Side-chain preferences of an antibody Fv modelled against a DUF1805 protein

The target is a DUF1805 domain-containing protein from Planctomycetia, or possibly one domain of it: MFREGIWILMDLNDFKKTCHQLERPLLVISGSKGCLTCGYLSMDSFERNGDAAAIVRGVNTYEEMLLALVQEVSSRAEALGVQVGMTGEAALKLLR

The starting binder is an antibody Fv with heavy-chain and light-chain variable domains: VH: EVTLKESGPALVKPTQTLTLTCTFSGFSLSLPYIGGGWIRQPPGKALEWLANIYHHDRKTYNPSLKNRLTISKDTSKNQVVLTMTNMDPVDTATYYCARVYLRSFDVWGQGTMVTVSS VL: DIQMTQSPSSLSASVGDRVTITCLASEDIDGVLAWYQQKPGKAPKLLIYAADNLQSGVPSRFSGSGSGTDYTLTISSLQPEDFATYYCQQTYGFKATFGGGTKVEIK

A model of the two together, with the target as the first chain:
């Protein structure tokens, strides 16, 4: 969203946000259709269970997850239009 | 067709503040997912990152220089600006601006040489 | 703060050689790593982003690999135009660090 000459990140009020602080934060943002997650989690597990999931890497906050590039996408997330190379924000709009 | 151009003084005296401007041509800084960054290179030495500004106005700085650096952007002028305070002769370097896309520097300016001396 | 150790600092090679350059991060950088080529007097040029993605317009003889802390740039068959200095750069947490560079020289 573009306002006052700057881009504004989407709000996450409709999403469940989970953070478990380990050496680095384990971050998950879940919509009704699937989730966006950090690099702690394995795509293999999401694929085996039939989850719609996308992974972003090198992130420490929910804001960074929105700005980061999706690097892995499960088959179910791909069916919803999620693609490698889109931002976490774009992926979450499809996973809402 | 996308180009970046650094502008600013070629010579700065010790303790003065350096202001460098990067002007973007061939695309708009108001486009989503586009940011700007600054990198310097002393003669014959390695690249050193200074600061990035991302499209959501998120700013990040080299931790060793954080107290001396300020980065900003003006999307109406298609510009990114770096200010570096308390210049010292060791800061003599070529200063590059670059476009930040997907956390990489995918387009670079030609660089501008800044000499810090009395 | 994440440190990048790049090796070797320089190497000599012949046209046609396979060249390998490595970068070691002081902490896991989760694949957020880019590679650049710089020729004398010129600005750097992006080759690889996100560890293994080839930038548009870059020849396919360049490839990147690695994960965690260990990353590699490979030139499968060195060409005369590839003699340059190469840099890695990480951006974990949206802050960048460059490696010290690797100068590739003609043998």
């Amino acid at each position: 969203m573009f306002r006052e000459g700057i881009w504004i990140l989407m709000d996450l009020n409709d999403f469940k946000k989970t953070c478990h602080q380990l050496e680095r934060p384990l971050l998950v943002i879940s919509g009704s259709k699937g989730c966006l997650t950090c690099g702690y989690l394995s795509m293999d597990s999401f694929e085996r269970n039939g989850d719609a999931a996308a992974i972003v890497r090198g992130v420490n906050t929910y804001e960074e997850m929105l700005l980061a590039l999706v690097q892995e996408v499960s088959s179910r997330a791909e069916a919803l239009g999620v693609q490698v190379g889109m931002t976490g924000e774009a992926a979450l709009k499809l996973l809402r | 067709e996308v180009t970046l151009k650094e502008s600013g003084p070629a010579l700065v005296k010790p303790t003065q503040t350096l202001t460098l401007t990067c002007t973007f041509s061939g695309f708009s800084l108001s486009l989503p997912y586009i940011g700007g960054g600054w990198i310097r290179q002393p003669p014959g030495k390695a690249l050193e990152w200074l600061a990035n500004i991302y499209h959501h106005d998120r700013k990040t700085y080299n931790p060793s220089l954080k107290n001396r650096l300020t980065i900003s952007k003006d999307t109406s002028k298609n510009q990114v600006v770096l200010t570096m305070t308390n210049m010292d002769p060791v800061d003599t370097a070529t200063y590059y601006c670059a476009r930040v896309y997907l956390r990489s520097f995918d387009v670079w300016g030609q660089g501008t040489m800044v000499t810090v001396s009395s | 703060d994440i440190q990048m150790t790049q090796s070797p600092s320089s190497l000599s090679a012949s046209v046609g050689d396979r060249v390998t350059i490595t970068c070691l991060a002081s902490e896991d950088i989760d694949g957020v790593l880019a590679w650049y080529q710089q020729k004398p007097g010129k600005a750097p040029k992006l080759l690889i982003y996100a560890a293994d993605n080839l930038q548009s317009g870059v020849p396919s003889r360049f490839s990147g690999s690695g994960s965690g802390t260990d990353y590699t740039l490979t030139i499968s068959s060195l060409q005369p135009e590839d003699f340059a200095t190469y840099y890695c750069q990480q951006t974990y947490g949206f802050k960048a660090t460059f490696g010290g560079g690797t100068k590739v020289e003609i043998k």

Numbering is sequential along each chain, and binder residues are marked heavy-chain or light-chain. Every structure and outcome here is computed, so each is a plausible estimate and none is a measurement.

The site consists mostly of loops, with some helical surface. In the starting model, the light chain faces target Arg24, Arg57 and Gly58, which offer positive charge and exposed backbone. The heavy chain covers a more hydrophobic surface around target Trp7, Leu67 and Leu69, bordered by the acidic Glu63 and Glu64. Each variant is made from, and compared with, the working design, meaning the best sequence up to that point.

1. Heavy-chain R58Y replaces a CDR-H2 arginine that forms salt bridges with target Glu63 and Glu64 and rests against the latter. In terms of predicted binding, it is a large improvement over the start and is carried forward. The tyrosine lies against both glutamates and target Leu67 and hydrogen-bonds to Glu64, while heavy-chain His56 loses a bond to the backbone of target Leu9. An aromatic ring probably offers more here than exposed ion pairs, which compete with water.

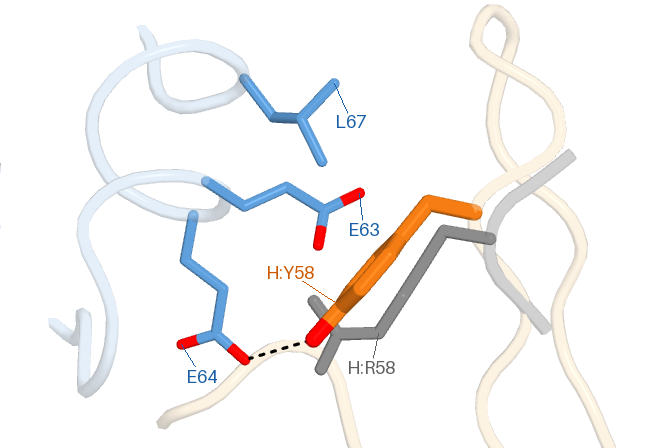
Heavy-chain R58Y, with the old side chain in gray, the new one in orange, and target Glu63, Glu64 and Leu67 in blue. These views use one predicted model apiece and draw its polar contacts as dashes; the text counts only contacts that most of the models share.

2. Light-chain D30L changes a CDR-L1 aspartate that lies against target Arg57, forms a salt bridge with it and hydrogen-bonds to the Gly58 backbone. Once it is in the sequence, affinity is expected to be far lower. Leucine still touches Arg57 but makes neither polar interaction, suggesting that a similar shape cannot substitute for the carboxylate.

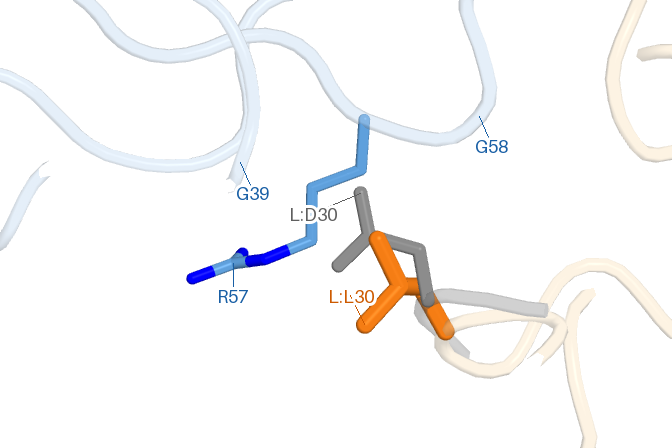
Light-chain D30L beside target Gly39, Arg57 and Gly58.

3. Heavy-chain H56E alters a CDR-H2 histidine in contact with target Trp7, Ile8, Leu9 and Leu67. With this mutation, modelled binding comes out weaker than for the working design. Glutamate retains only Leu67, heavy-chain Ser30 and Pro32 both lose Trp7, and Ser30 also leaves target Phe2. Reduced coverage around the tryptophan is a plausible cause.

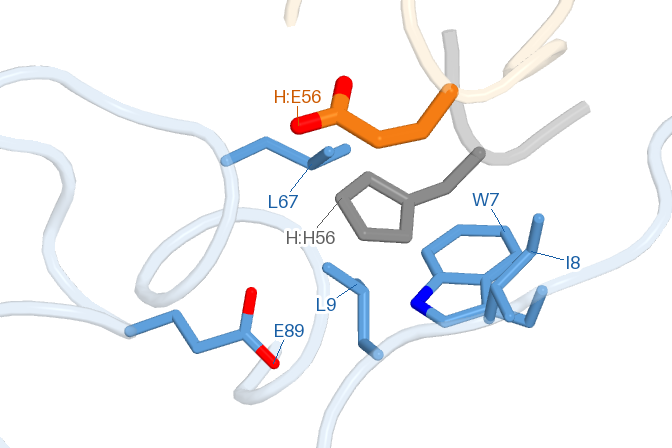
Heavy-chain H56E among target Trp7, Ile8, Leu9, Leu67 and Glu89.

4. Light-chain G93E adds a side chain to a CDR-L3 glycine whose backbone hydrogen-bonds to that of target Gly58. The prediction classes this mutant as strongly affinity-reducing. The glutamate cannot be placed reliably, so its contacts offer no explanation, although the loop may depend on the small size or flexibility of glycine.

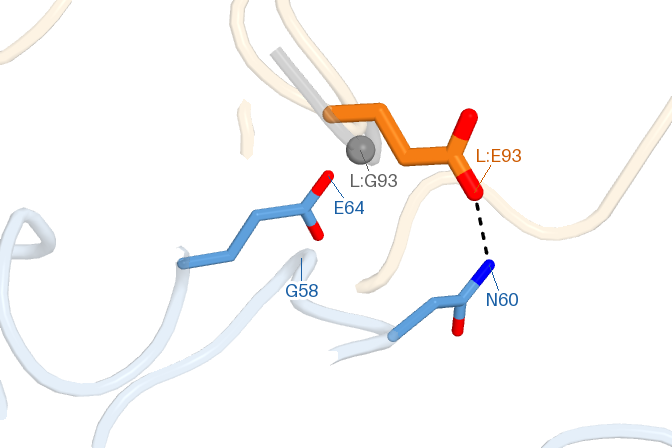
Light-chain G93E with target Gly58, Asn60 and Glu64.

5. Heavy-chain L102N exchanges a CDR-H3 leucine resting on target Leu69 for asparagine. For computed binding, this is an improvement, and it joins the working design. Asparagine keeps the contact, heavy-chain Tyr101 now also reaches Leu69, and light-chain Tyr92 gains a hydrogen bond to target Asn60. The smaller, polar residue may let neighbouring side chains settle closer to the target.

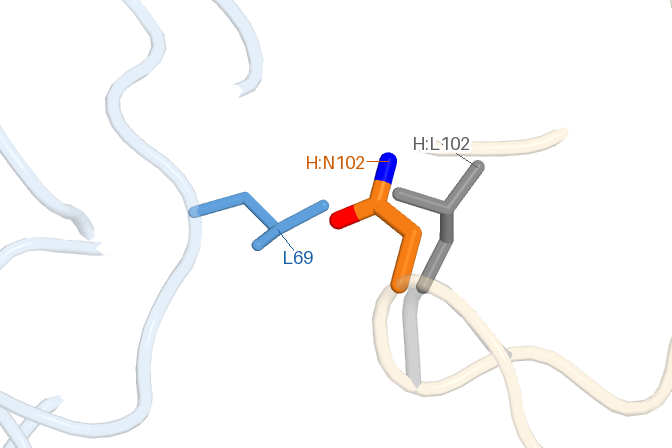
Heavy-chain L102N next to target Leu69.

6. Heavy-chain P32Y replaces a CDR-H1 proline that only grazes target Trp7. With tyrosine in the sequence, predicted affinity is essentially unchanged, and proline stays. The ring meets target Trp7 and Thr87, with hydrogen bonds to Thr87 and Glu89. These additions may be offset by the loss of proline's rigidity.

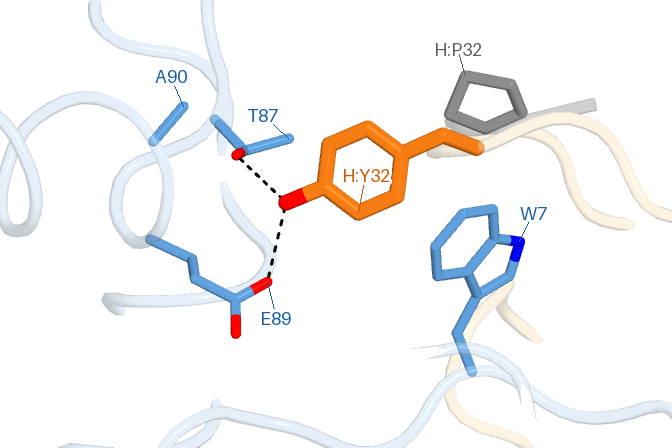
Heavy-chain P32Y near target Trp7, Thr87, Glu89 and Ala90.

7. Heavy-chain Y58F removes the hydroxyl from the tyrosine that touches target Glu63, Glu64 and Leu67 and hydrogen-bonds to Glu64. Modelled binding comes out about equal to that of the working design, which keeps tyrosine. Phenylalanine covers the same residues without the bond, implying that the ring accounts for the advantage over arginine.

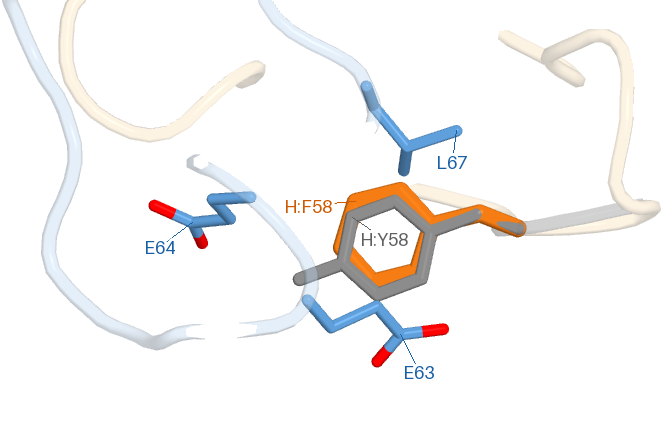
Heavy-chain Y58F beside target Glu63, Glu64 and Leu67.

8. Heavy-chain H56E recurs in the presence of heavy-chain Asn102, where the histidine touches target Trp7, Ile8, Leu9 and Leu67 and also hydrogen-bonds to Glu89. Here the mutant is computed to be affinity-neutral and is not adopted. Glutamate now holds Trp7 as well as Leu67, which may explain why the penalty of variant 3 is absent.

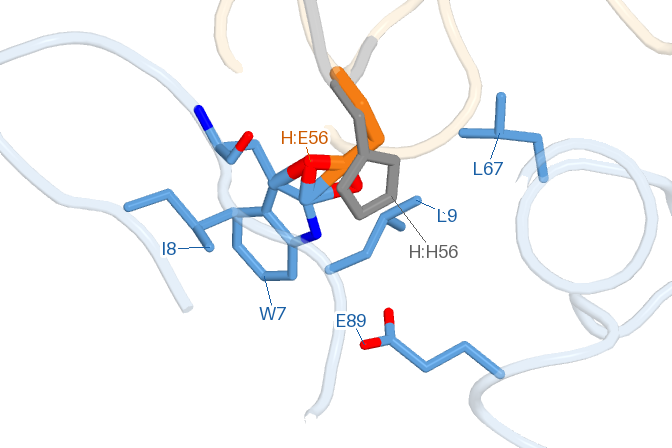
Heavy-chain H56E with target Trp7, Ile8, Leu9, Leu67 and Glu89.

9. Light-chain T91D changes a CDR-L3 threonine that has no persistent contact with the target. In predicted binding, it is a step forward and is retained. Aspartate only brushes target Gly58. Elsewhere, heavy-chain Tyr54 replaces heavy-chain His56 against target Leu67, and heavy-chain Asn102 hydrogen-bonds to target Gln71, while heavy-chain Tyr33 and His55 loosen from target Thr87 and Trp7, respectively. The benefit seems indirect, perhaps arising from shifted loops or added negative charge near the basic part of the site.

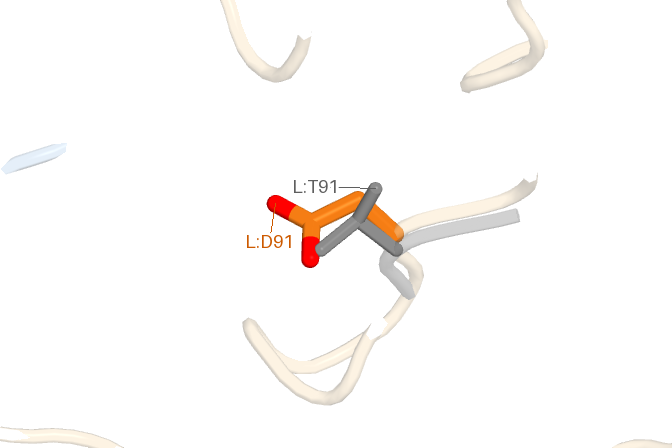
Light-chain T91D, with no target residue near enough to be drawn.

10. Light-chain G93K puts lysine in place of the glycine paired, backbone to backbone, with target Gly58. Once it is present, affinity is predicted to fall sharply. The backbone bond survives and lysine reaches target Asn60, but light-chain Tyr92 loses its hydrogen bond to target Arg24 and heavy-chain Tyr54 leaves target Leu67. A new salt bridge from light-chain Asp28 to Arg24 does not compensate. Since both charges fare badly, crowding or backbone strain seems likelier than electrostatics.

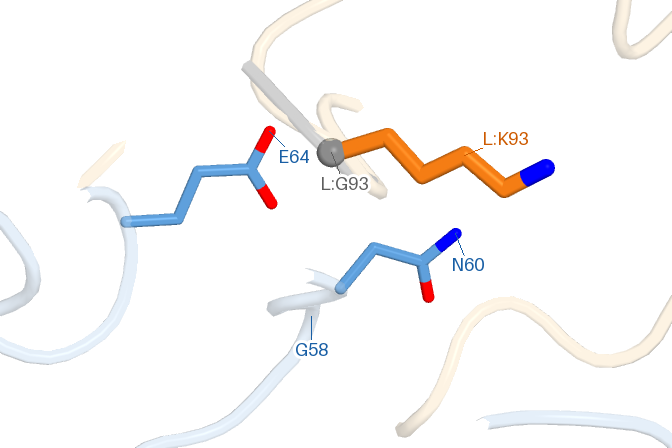
Light-chain G93K near target Gly58, Asn60 and Glu64.

11. Heavy-chain P32Y is repeated in the current working design, where the proline makes glancing contact with target Thr87. Computed binding again comes out about equal, and proline remains. Tyrosine now merely skims Thr87 too. Similar outcomes with and without its hydrogen bonds suggest that this position contributes little.

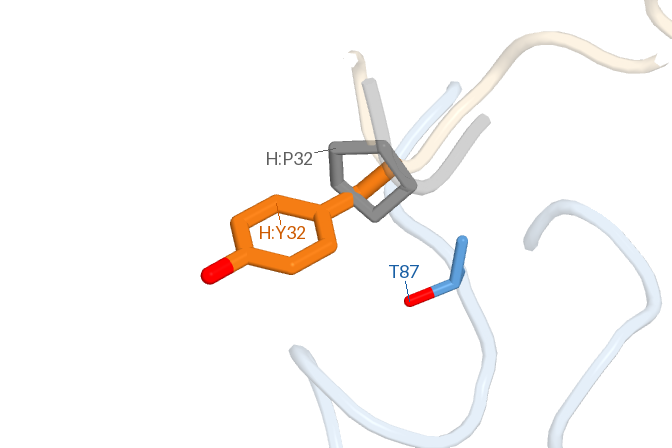
Heavy-chain P32Y next to target Thr87.

12. Light-chain D30E lengthens the aspartate that pairs with target Arg57 and hydrogen-bonds to the Gly58 backbone. The mutant is predicted to be affinity-neutral and is not carried forward. Glutamate preserves the Arg57 packing and the Gly58 bond, though not the salt bridge, and hydrogen bonds elsewhere to target Asn60, Gln71 and Glu89 disappear. A carboxylate in this region apparently suffices without exact ion pairing.

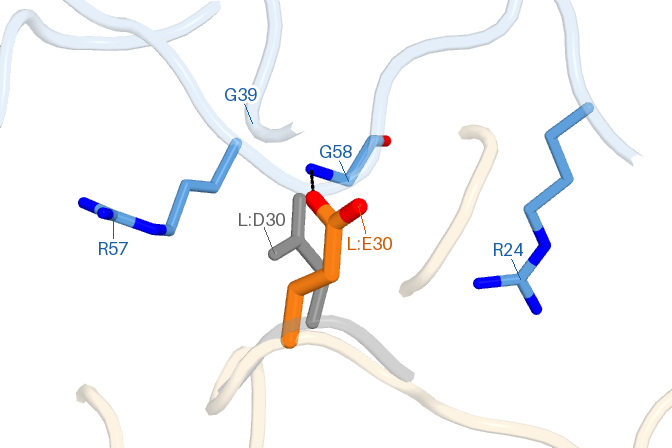
Light-chain D30E among target Arg24, Gly39, Arg57 and Gly58.

13. Light-chain D30L recurs with the aspartate still engaging target Arg57 and the Gly58 backbone. In terms of modelled binding, it is a large step backward. Leucine lies against target Gly39 and Arg57 without polar bonds, while heavy-chain Asn102 loses its bond to target Gln71 and light-chain Tyr92 leaves target Asn60. As in variant 2, the missing carboxylate is the likely cause.

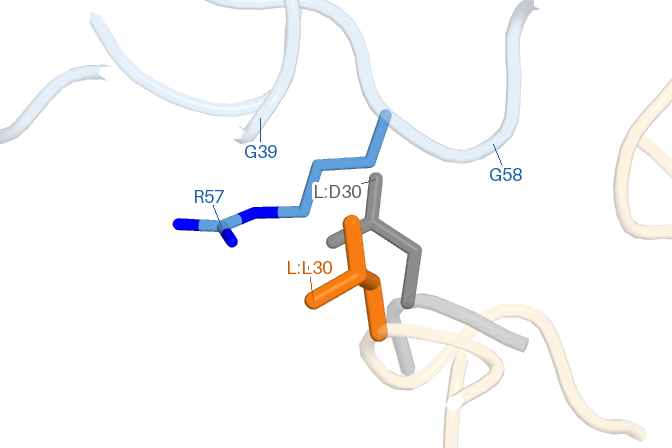
Light-chain D30L with target Gly39, Arg57 and Gly58.

14. Light-chain Y92W enlarges a CDR-L3 tyrosine that covers target Arg24, Gly58 and Asn60 and hydrogen-bonds to Arg24 and Asn60. With tryptophan in place, expected affinity is unchanged, so tyrosine is kept. The indole maintains the packing and the Asn60 bond, although the Arg24 bond is lost, as is that between light-chain Asp30 and Gly58. Aromatic coverage appears to matter more than either bond.

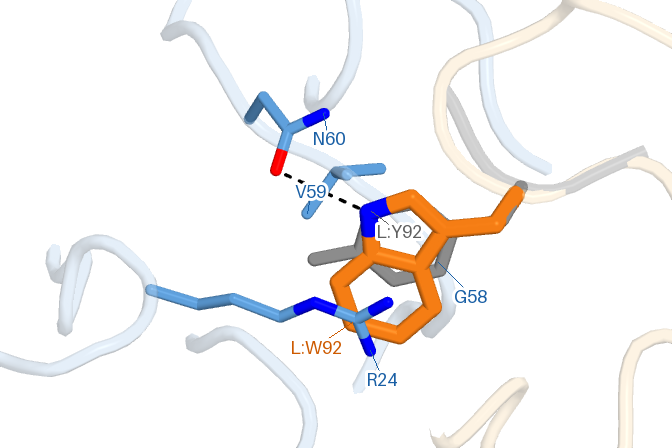
Light-chain Y92W beside target Arg24, Gly58, Val59 and Asn60.

15. Light-chain V32F substitutes phenylalanine for a CDR-L1 valine lying against target Arg57. Predicted binding comes out weaker than for the working design. The ring additionally reaches target Gly58, and heavy-chain Tyr58 regains target Glu63 and Glu64. However, heavy-chain Tyr101 and Asn102 both leave target Leu69, and the bond to target Gln71 breaks. The extra bulk probably displaces CDR-H3.

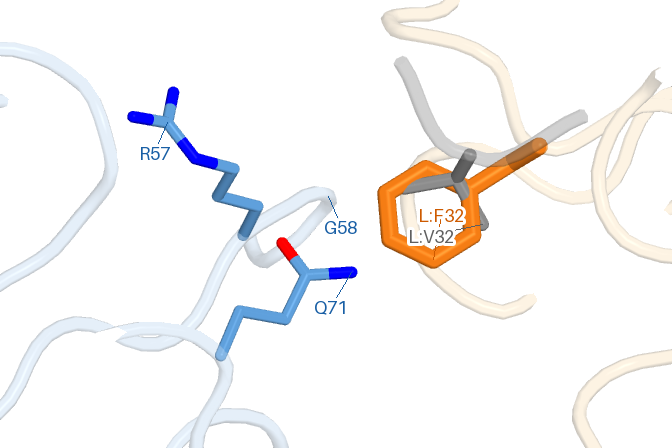
Light-chain V32F near target Arg57, Gly58 and Gln71.

16. Heavy-chain Y33E replaces a CDR-H1 tyrosine in marginal contact with target Leu69, Gly85 and Thr87. The mutant is classed as neutral for computed affinity and is not retained. Glutamate rests against Leu69 without gaining a polar partner. Tolerance of such different chemistry suggests a peripheral position.

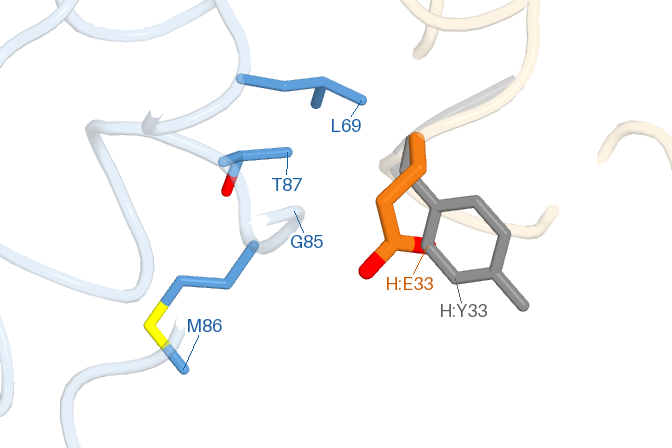
Heavy-chain Y33E among target Leu69, Gly85, Met86 and Thr87.

17. Light-chain Y92F removes the hydroxyl from the tyrosine that spans target Arg24, Gly58 and Asn60 and hydrogen-bonds to the first and last. For predicted binding, it is neither a gain nor a loss, and tyrosine stays. Phenylalanine makes the same packing contacts with neither bond, which again points to the ring as the useful feature.

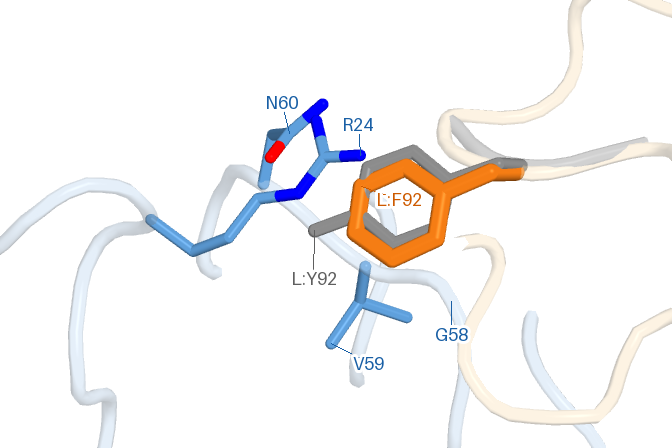
Light-chain Y92F with target Arg24, Gly58, Val59 and Asn60.

18. Light-chain G93N introduces a neutral amide at the glycine that bonds to the backbone of target Gly58. Once it is in the sequence, modelled affinity is far lower. The position of the asparagine is too uncertain to interpret. With acidic, basic and neutral replacements all disfavoured, the loop probably needs the compactness or backbone freedom of glycine.

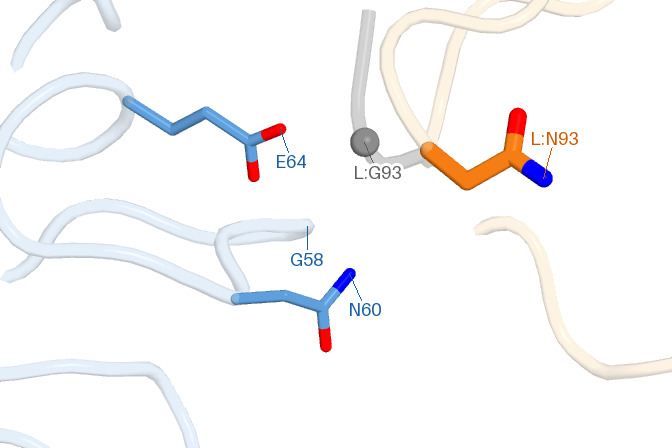
Light-chain G93N beside target Gly58, Asn60 and Glu64.

The best design overall is variant 9, which combines heavy-chain R58Y+L102N with light-chain T91D and is predicted to bind far better than the start: VH: EVTLKESGPALVKPTQTLTLTCTFSGFSLSLPYIGGGWIRQPPGKALEWLANIYHHDYKTYNPSLKNRLTISKDTSKNQVVLTMTNMDPVDTATYYCARVYNRSFDVWGQGTMVTVSS VL: DIQMTQSPSSLSASVGDRVTITCLASEDIDGVLAWYQQKPGKAPKLLIYAADNLQSGVPSRFSGSGSGTDYTLTISSLQPEDFATYYCQQDYGFKATFGGGTKVEIK

Its interface is modelled with confidence, and heavy-chain Tyr58 now lies against target Trp7 and Leu67. Near the target's N-terminus, heavy-chain Tyr61 touches target Arg3 and Glu4, the heavy-chain framework hydrogen-bonds to Arg3, and light-chain Lys95 pairs with Glu4. No variant tests these N-terminal contacts directly.

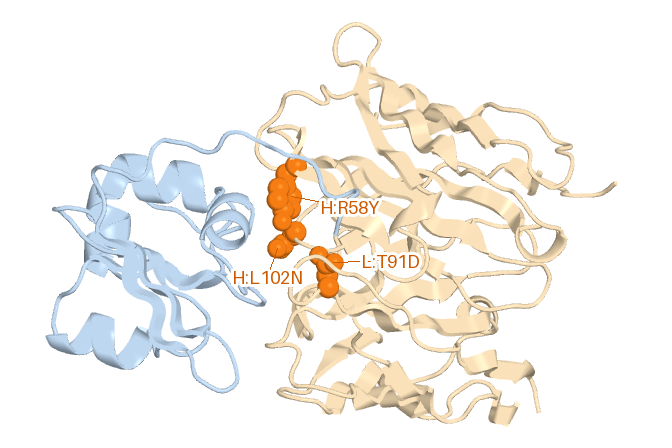
The final complex, with the target in pale blue, the binder in pale orange and side chains that differ from the start as orange spheres.

Against this target, the predictions favour a close light-chain fit to the loop bearing target Arg57, Gly58 and Asn60. That means glycine at light-chain position 93, aspartate or glutamate at 30 and valine in preference to phenylalanine at 32. Aspartate is preferred to threonine at light-chain 91, while tyrosine, phenylalanine and tryptophan serve about equally at 92. On the heavy chain, they favour an aromatic ring at 58 near target Leu67 and asparagine over leucine at 102 beside target Leu69. Histidine is the safer choice at heavy-chain 56 next to target Trp7, whereas heavy-chain 32 and 33 tolerate the replacements examined.

The changes to avoid, on these predictions, are a side chain at light-chain 93, a hydrophobic replacement for the acid at light-chain 30, and bulk at light-chain 32. Additional contacts alone do not reliably raise computed affinity, so a mutation is best judged together with its effects on the neighbouring loops.